Client: The target is a MobA/MobL domain-containing protein: MAIYHLEAKVVSRGAGRSAVAASAYLSCSRLYNDYDGIQHDYTKKQGLVWQEVFLPEYAPQEWQDREKLWNAVEEVETAKDSRLAREFVVALPIELNREEQIELLQEFIREQFVADGMCADAAIHDTDGRNPHAHILLTVRPLDEQGHWQYKTEKEYLCMRNGEERGFTAAEFKAAQNERWEKQYPYKVGKKKVYMVPSEADAQGLARADKHPKSTRYGRQNPYLRALEQ

The starting nanobody, numbered sequentially along its chain, is: QVQLQESGGGLVQPGGSLRLSCAASGFTFKLYDMYWVRQAPEKGLEWVSTITFIRNRTYYKDSVKGRFTVSRDNAKNTLYLQMNSLKPEDAAQYYCARAKIFFGRIGYRGQGTQVTVSS

Backbone model:
């Protein structure tokens, strides 16, 4: 089965990050953040070979300007510690030419995210032709068919079965209790804390470091986590 | 819209052969790994075979190795499964499936085609 190298992270204001800044960085552009009054200028950054903004058809058309899109995100996310966006970095197959890499990304983004109402901002970077990477910045809120922001997230536990990780809400985990999914807990391994399932940790005689299982928060309509389940 | 349409199922005797086809549309077929999966009565969905888009590498469940051959024709947007030396335990609804890009998981399936093996 094909396994891609995928890194995913959250852009949060509480961690000192900005969605406008993240968009400026991936697009190698200069964007102004209305929320905090800061200009972010990455126009001297090299390696950008393609970029595109993706919107549901019912989104405001002016959001094709990424500055307007990400300022709209900053505006709806009023809390000082809001999650603003999800960012993915994906290594692209070097066996594909550039046109094929772009086509693959466009189909992926449209099918997995835009179809569910998410907006996306994507770029391909490749400084030496040997390590092309895609950067994808997604809104944490989808739009409804009237173009209005929807609610963000429900907490999920990141559970394991036979080496596969999958997110479950509390209700979903209870409904799946006979399917042998296990929550992951932090266990003491030497001086470090390592997440693992109780069955593995008990077999090694490891002590649990904390009662709180590994979890994440996402919207009920967050297609990234839905895609991982399917 | 992604569409996958399986065909070629039917009734065969043990030791017989069938060739399944899967016509694909609504996506750029040559850019995706493709899978055959099956579901027998009272069993869950079972992986059977994979063919990758990079270099058309093939992989098989151990119980079908040497009997089944997966192939694809990117010009015709068609996936195939040649099934030889069929056994009663191969009887199932067979589905063509497409991977979700970057996640390595089966994302889309067709309606399936029934394979029945009876003496």
């Amino acid at each position: 089965m094909a396994i891609y190298h995928l890194e995913a992270k959250v852009v949060s204001r509480g961690a000192g990050r900005s969605a406008v800044a993240a968009s400026a960085y991936l697009s190698c552009s200069r964007l102004y953040n209305d929320y905090d009054g800061i200009q972010h200028d990455y126009t001297k950054k090299q390696g950008l070979v393609w970029q595109e903004v993706f919107l549901p058809e019912y989104a405001p058309q002016e959001w094709q300007d990424r500055e307007k899109l990400w300022n709209a995100v900053e505006e709806v996310e009023t809390a000082k510690d809001s999650r603003l966006a999800r960012e993915f970095v994906v290594a692209l197959p070097i066996e594909l030419n550039r046109e094929e890499q772009i086509e693959l990304l466009q189909e992926f983004i449209r099918e997995q995210f835009v179809a569910d109402g998410m907006c996306a901002d994507a770029a391909i970077h490749d400084t030496d032709g040997r390590n092309p990477h895609a950067h994808i910045l997604l809104t944490v809120r989808p739009l409804d068919e009237q173009g209005h922001w929807q609610y963000k997230t429900e907490k999920e536990y990141l559970c394991m079965r036979n080496g596969e990780e999958r997110g479950f809400t509390a209700a979903e985990f209870k409904a799946a209790q006979n399917e042998r999914w296990e929550k992951q807990y932090p266990y003491k391994v030497g001086k470090k804390k390592v997440y693992m399932v109780p069955s593995e940790a008990d077999a090694q005689g490891l002590a649990r470091a904390d009662k709180h299982p590994k979890s994440t928060r996402y919207g009920r309509q967050n297609p990234y986590l839905r895609a991982l389940e399917q | 819209q992604v569409q996958l349409q399986e065909s070629g199922g039917g009734l065969v005797q043990p030791g017989g052969s069938l060739r399944l086809s899967c016509a694909a549309s609504g996506f750029t077929f040559k850019l995706y790994d493709m899978y055959w999966v099956r579901q027998a009565p009272e069993k869950g969905l079972e992986w059977v075979s994979t063919i990758t888009f990079i270099r058309n590498r093939t992989y098989y469940k151990d119980s079908v190795k040497g009997r089944f051959t997966v192939s694809r024709d990117n010009a015709k947007n068609t996936l195939y499964l040649q099934m030889n030396s069929l056994k009663p335990e191969d009887a199932a609804q067979y589905y063509c499936a497409r991977a979700k890009i970057f996640f390595g998981r089966i994302g889309y399936r067709g309606q399936g085609t029934q394979v029945t093996v009876s003496s």

How does it sit?

Consultant: It has no reliably predicted position on the target. All structures and binding changes here are computed, not measured.

Client: Tell me if Y108N in the binder's CDR3 compromises binding.

Consultant: It doesn't; it is predicted to strengthen it. The nanobody now takes a defined pose, though its N108 makes no lasting contact. Perhaps the tyrosine hinders that arrangement. This becomes the working design.

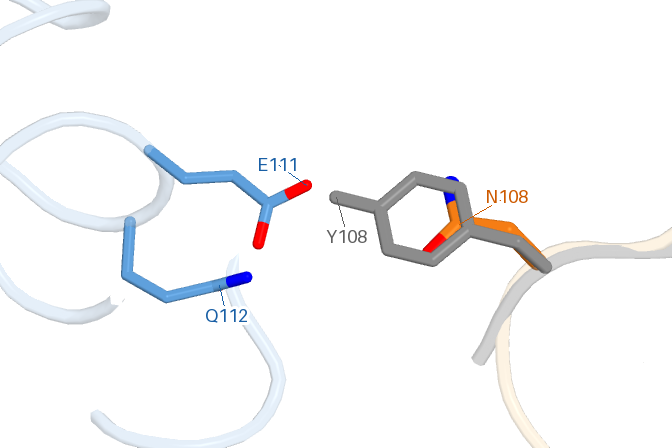
Y108N near target E111 and Q112, with the old side chain gray, the new one orange and target residues blue. Each close-up shows one of several predicted models, with close polar atoms joined by dashes; the text counts only contacts that most of the models share.

Client: What's I101G likely to do to binding?

Consultant: Likely diminish it. I101 in CDR3 rests against target L104 and F108, with a backbone hydrogen bond to Y224. Glycine has no side chain to offer that hydrophobic patch, and the pose becomes uncertain.

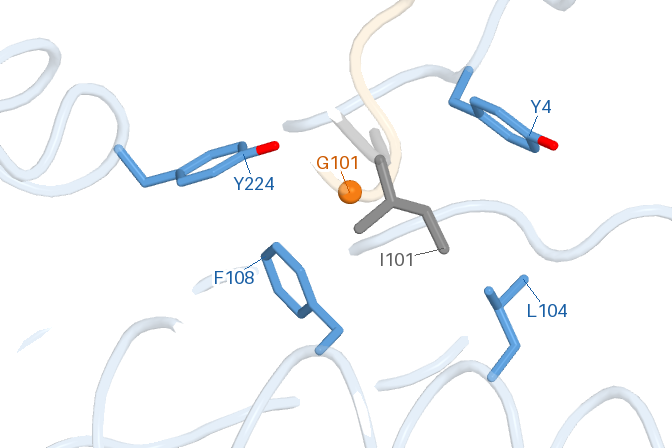
I101G with target Y4, L104, F108 and Y224.

Client: Say we engineer T52S into CDR2. Gain, loss, or no real change?

Consultant: A large predicted gain. Threonine grazes target M1, while serine has no steady partner. Elsewhere, binder T28 loses its backbone hydrogen bond to target E107, but binder K30, L31 and Y32 engage target E103, E107 and E111, respectively. Removing a methyl group may let the loops settle better. The working design now carries Y108N+T52S.

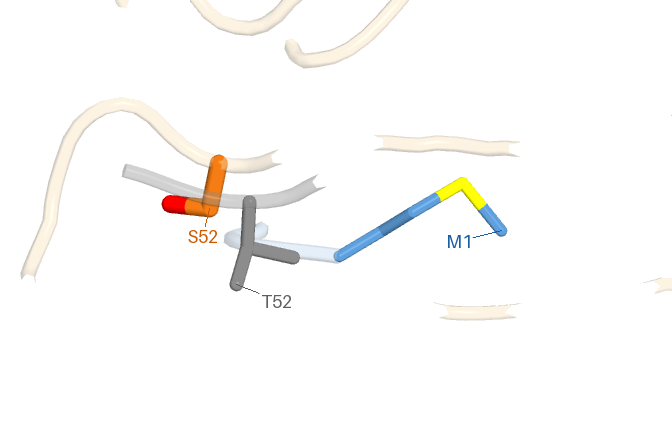
T52S with target M1.

Client: Does F102L sacrifice binding strength?

Consultant: Yes, predicted strength falls sharply. F102 in CDR3 nestles among target Y4, L6, V90, L92, L104, L105 and F108. Leucine is hydrophobic too, but probably too small to fill this pocket, and no reliable pose remains.

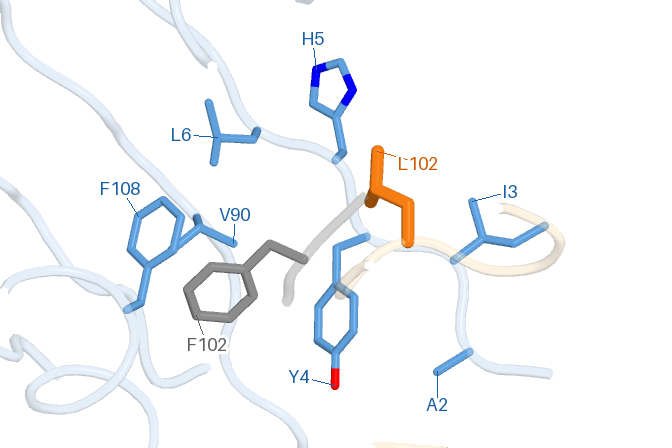
F102L laid onto the earlier pose, with target A2, I3, Y4, H5, L6, V90 and F108.

Client: Is the I101L variant a weaker or stronger partner?

Consultant: Much weaker, the model suggests. Leucine keeps target L104 and F108, loses E107 and adds a backbone hydrogen bond to Y224. The pose shifts, trading those contacts of binder K30, L31 and Y32 for T28 contacts with target E103 and E107. Isoleucine's branching may fit better.

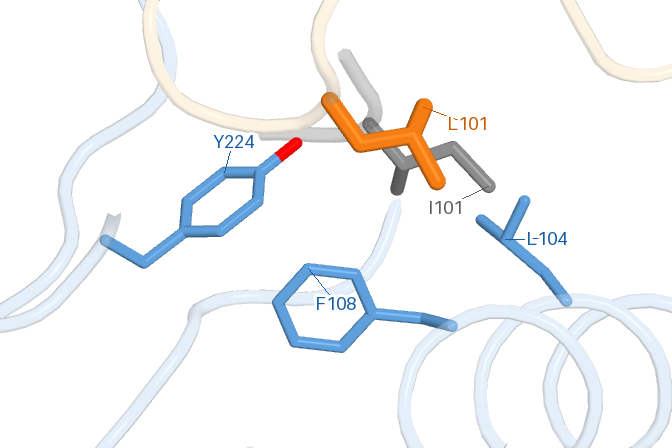
I101L with target L104, F108 and Y224, the old binder laid onto the new pose.

Client: Tell me if K30Y compromises binding.

Consultant: No, predicted binding is about the same. In CDR1, lysine's salt bridge to target E103 gives way to a hydrogen bond and packing from tyrosine, which may compensate. Binder Y32 loses its hydrogen bond to target E111. The working design keeps K30.

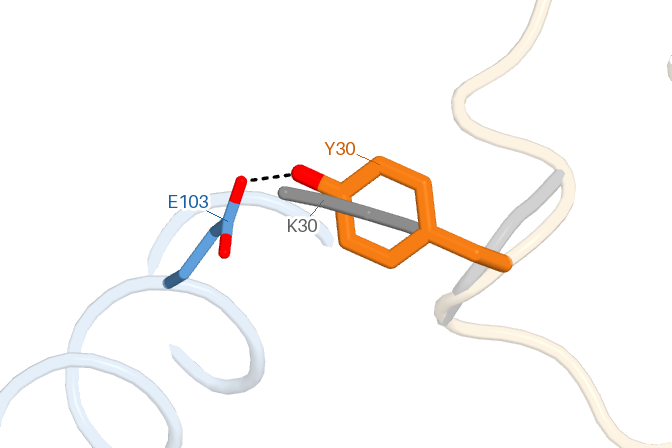
K30Y with target E103.

Client: What's I101G likely to do now that T52S is present?

Consultant: Likely diminish binding greatly. Isoleucine's packing against target L104, E107 and F108 is removed, and again the nanobody cannot be placed with confidence. Glycine may also loosen the loop.

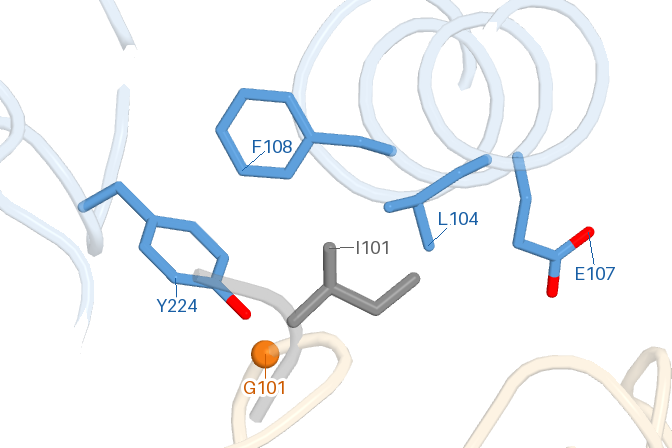
I101G laid onto the earlier pose, with target L104, E107, F108 and Y224.

Client: Say the next step is F53E. Gain, loss, or no real change?

Consultant: A large predicted loss. F53 in CDR2 covers target L96 and L104. With glutamate there is no dependable pose, plausibly because burying a charge against leucines is costly.

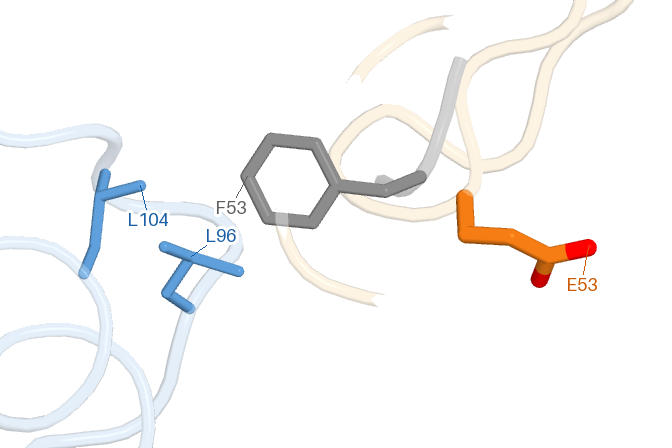
F53E laid onto the earlier pose, with target L96 and L104.

Client: Does F103M+R105L in CDR3 sacrifice binding strength?

Consultant: No, computed strength is preserved. Methionine lies against target P223 and Y224, where phenylalanine meets Y224 and L228, and leucine drops arginine's faint contact with target A227. The pose shifts: binder T28 engages target E103 and E107, while binder K30 loses its salt bridge and L31 and Y32 stop packing against E107. Neither mutation is carried forward.

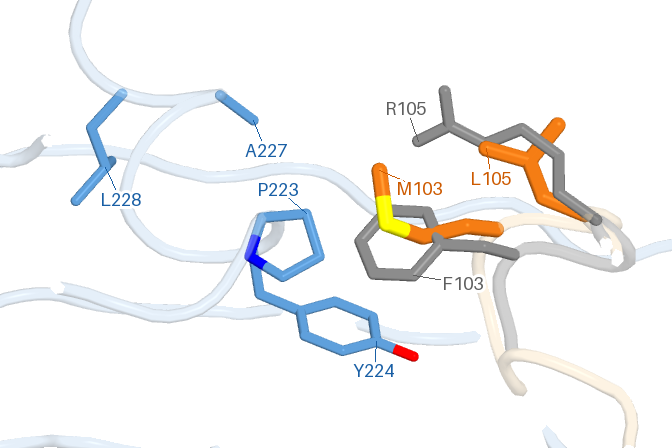
F103M+R105L with target P223, Y224, A227 and L228.

Client: Is the R105Y variant a weaker or stronger partner?

Consultant: Weaker, by prediction. Tyrosine brushes target P223 where arginine brushes A227. The pose shifts with the same CDR1 exchanges as in the previous step, so the contacts don't explain the loss.

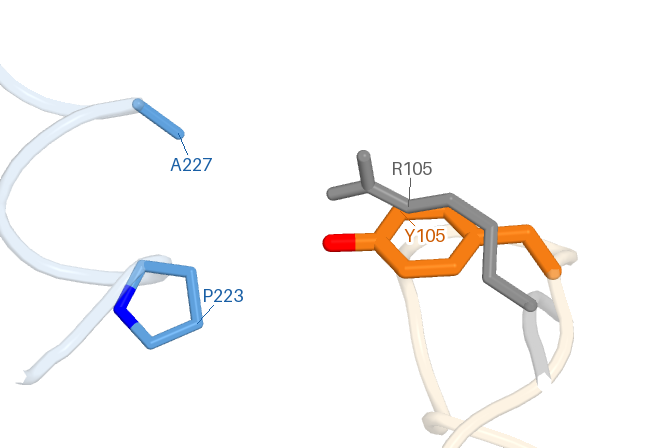
R105Y with target P223 and A227.

Client: Tell me if D33W compromises binding.

Consultant: Yes, modelled binding is badly compromised. D33 in CDR1 only just reaches target A2, and tryptophan leaves the pose unresolved. There may be too little room beside the target's N-terminus.

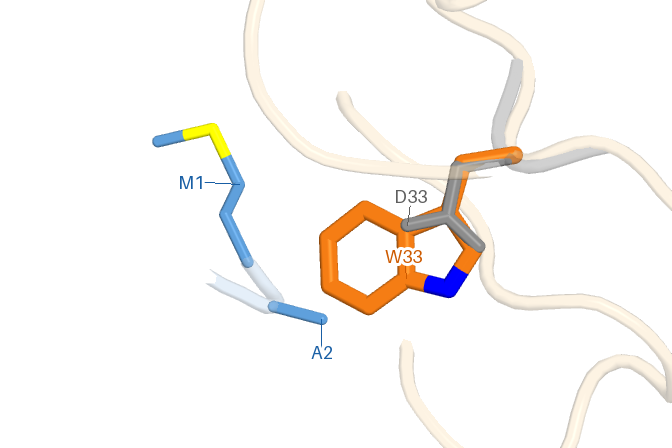
D33W laid onto the earlier pose, with target M1 and A2.

Client: What's Y59H+F103N likely to do to binding?

Consultant: Likely diminish it. In CDR2, histidine loses tyrosine's light touch on target M1; in CDR3, asparagine keeps target Y224 but loses L228. Binder K30 switches from target E103 to E100, and binder L31 from target E107 to L96. At E107, binder Y32 loses packing and T28 gains a backbone hydrogen bond. Reduced hydrophobic contact may matter, but neither mutation can be blamed alone.

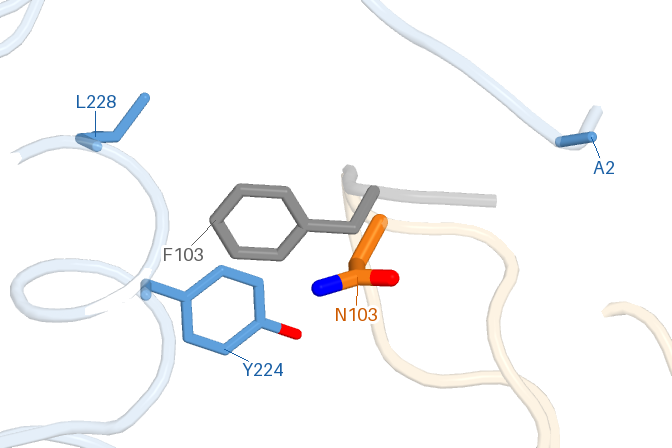
F103N with target A2, Y224 and L228.

Client: Say we engineer R98Y into the binder. Gain, loss, or no real change?

Consultant: A heavy loss is expected. R98 in CDR3 forms a salt bridge with target E111. Tyrosine is uncharged and yields no trustworthy pose, which suggests the charge pair anchors the loop.

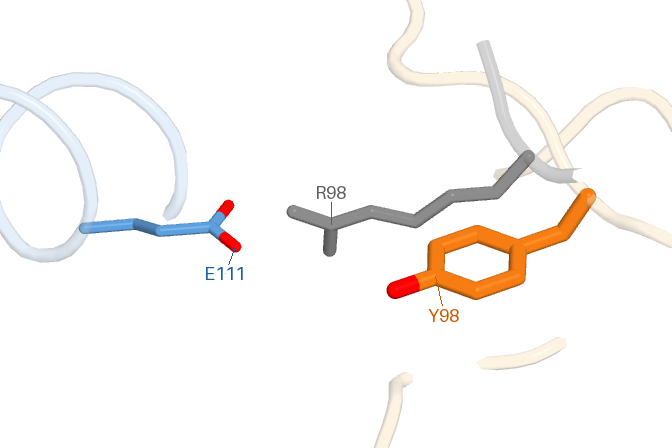
R98Y with target E111.

Client: Does I101W sacrifice binding strength?

Consultant: Yes, a great deal of predicted strength. Isoleucine fits against target L104, E107 and F108, whereas tryptophan gives no settled placement. Its double ring is probably too bulky.

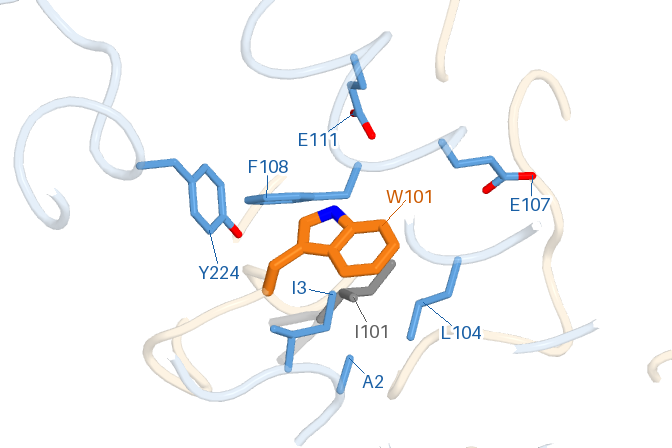
I101W with target A2, I3, L104, E107, F108, E111 and Y224.

Client: Is the F27A variant a weaker or stronger partner?

Consultant: Apparently neither, in the predictions. F27 in CDR1 merely skims target E107 and E111, so its ring seems dispensable; alanine makes no stable contact. Binder T28 gains packing against target E107, and binder Y32 loses its hydrogen bond to target E111. The working design keeps F27.

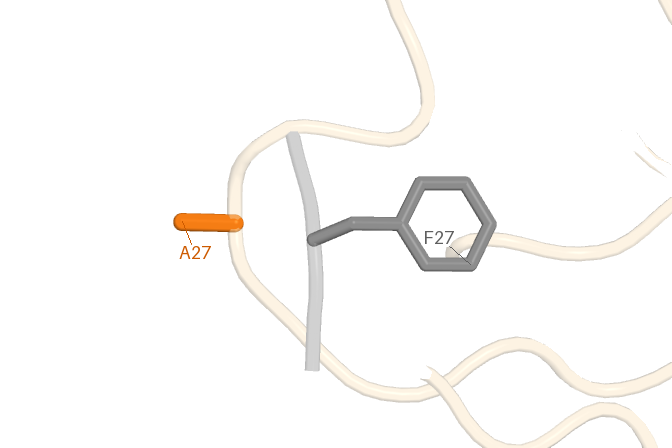
F27A, the old binder laid onto the new pose, with no target residue near enough to draw.

Client: Tell me if T50L+R105G compromises binding.

Consultant: It doesn't; predicted binding strengthens. L50 in CDR2 lies against target M1, as threonine does, and glycine gives up arginine's slight contact with target A227. The pose shifts, with binder T28 taking over contacts on target E103 and E107 from K30, L31 and Y32. Leucine may suit methionine better, or glycine may relax CDR3, but their effects cannot be separated. Both join the working design.

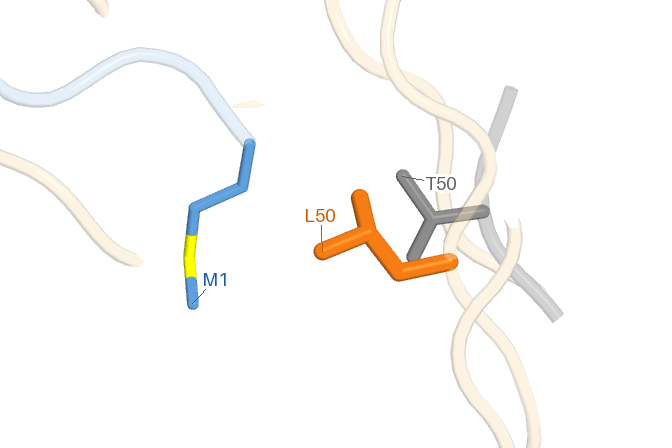
T50L with target M1.

Client: Which design ranks best overall?

Consultant: T50L+T52S+R105G+Y108N, predicted to bind far better than the start, with moderate confidence in its interface: QVQLQESGGGLVQPGGSLRLSCAASGFTFKLYDMYWVRQAPEKGLEWVSLISFIRNRTYYKDSVKGRFTVSRDNAKNTLYLQMNSLKPEDAAQYYCARAKIFFGGIGNRGQGTQVTVSS

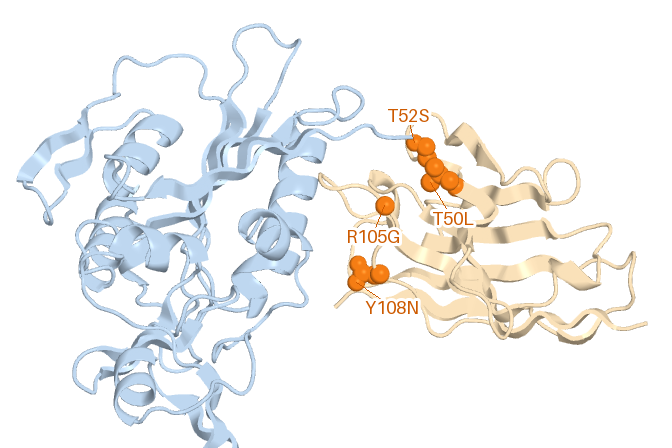
The final complex, target pale blue and binder pale orange, with side chains that differ from the start as orange spheres.

Client: So what does this target want from a binder?

Consultant: The predictions favor a hydrophobic center with closely matched shapes: aromatic F102 in the pocket around target Y4, L6, V90 and F108; branched I101 against target L104 and F108; and nonpolar F53 beside target L96. Binder position 103 meets target Y224 and appears to accept phenylalanine or methionine.

Around that center, they favor positive R98 opposite target E111, and hydrogen bonds from binder T28 and Y32 to the same acidic helix. Near the target's N-terminus, small S52 and D33 are preferred, and L50 is accommodated. Binder position 108 does better as asparagine than tyrosine, while 27 and 30 tolerate the changes tried.

The predictions argue against glycine, leucine or tryptophan at binder position 101, shrinking F102, a negative charge at 53, bulk at 33, and tyrosine at 98 or 105.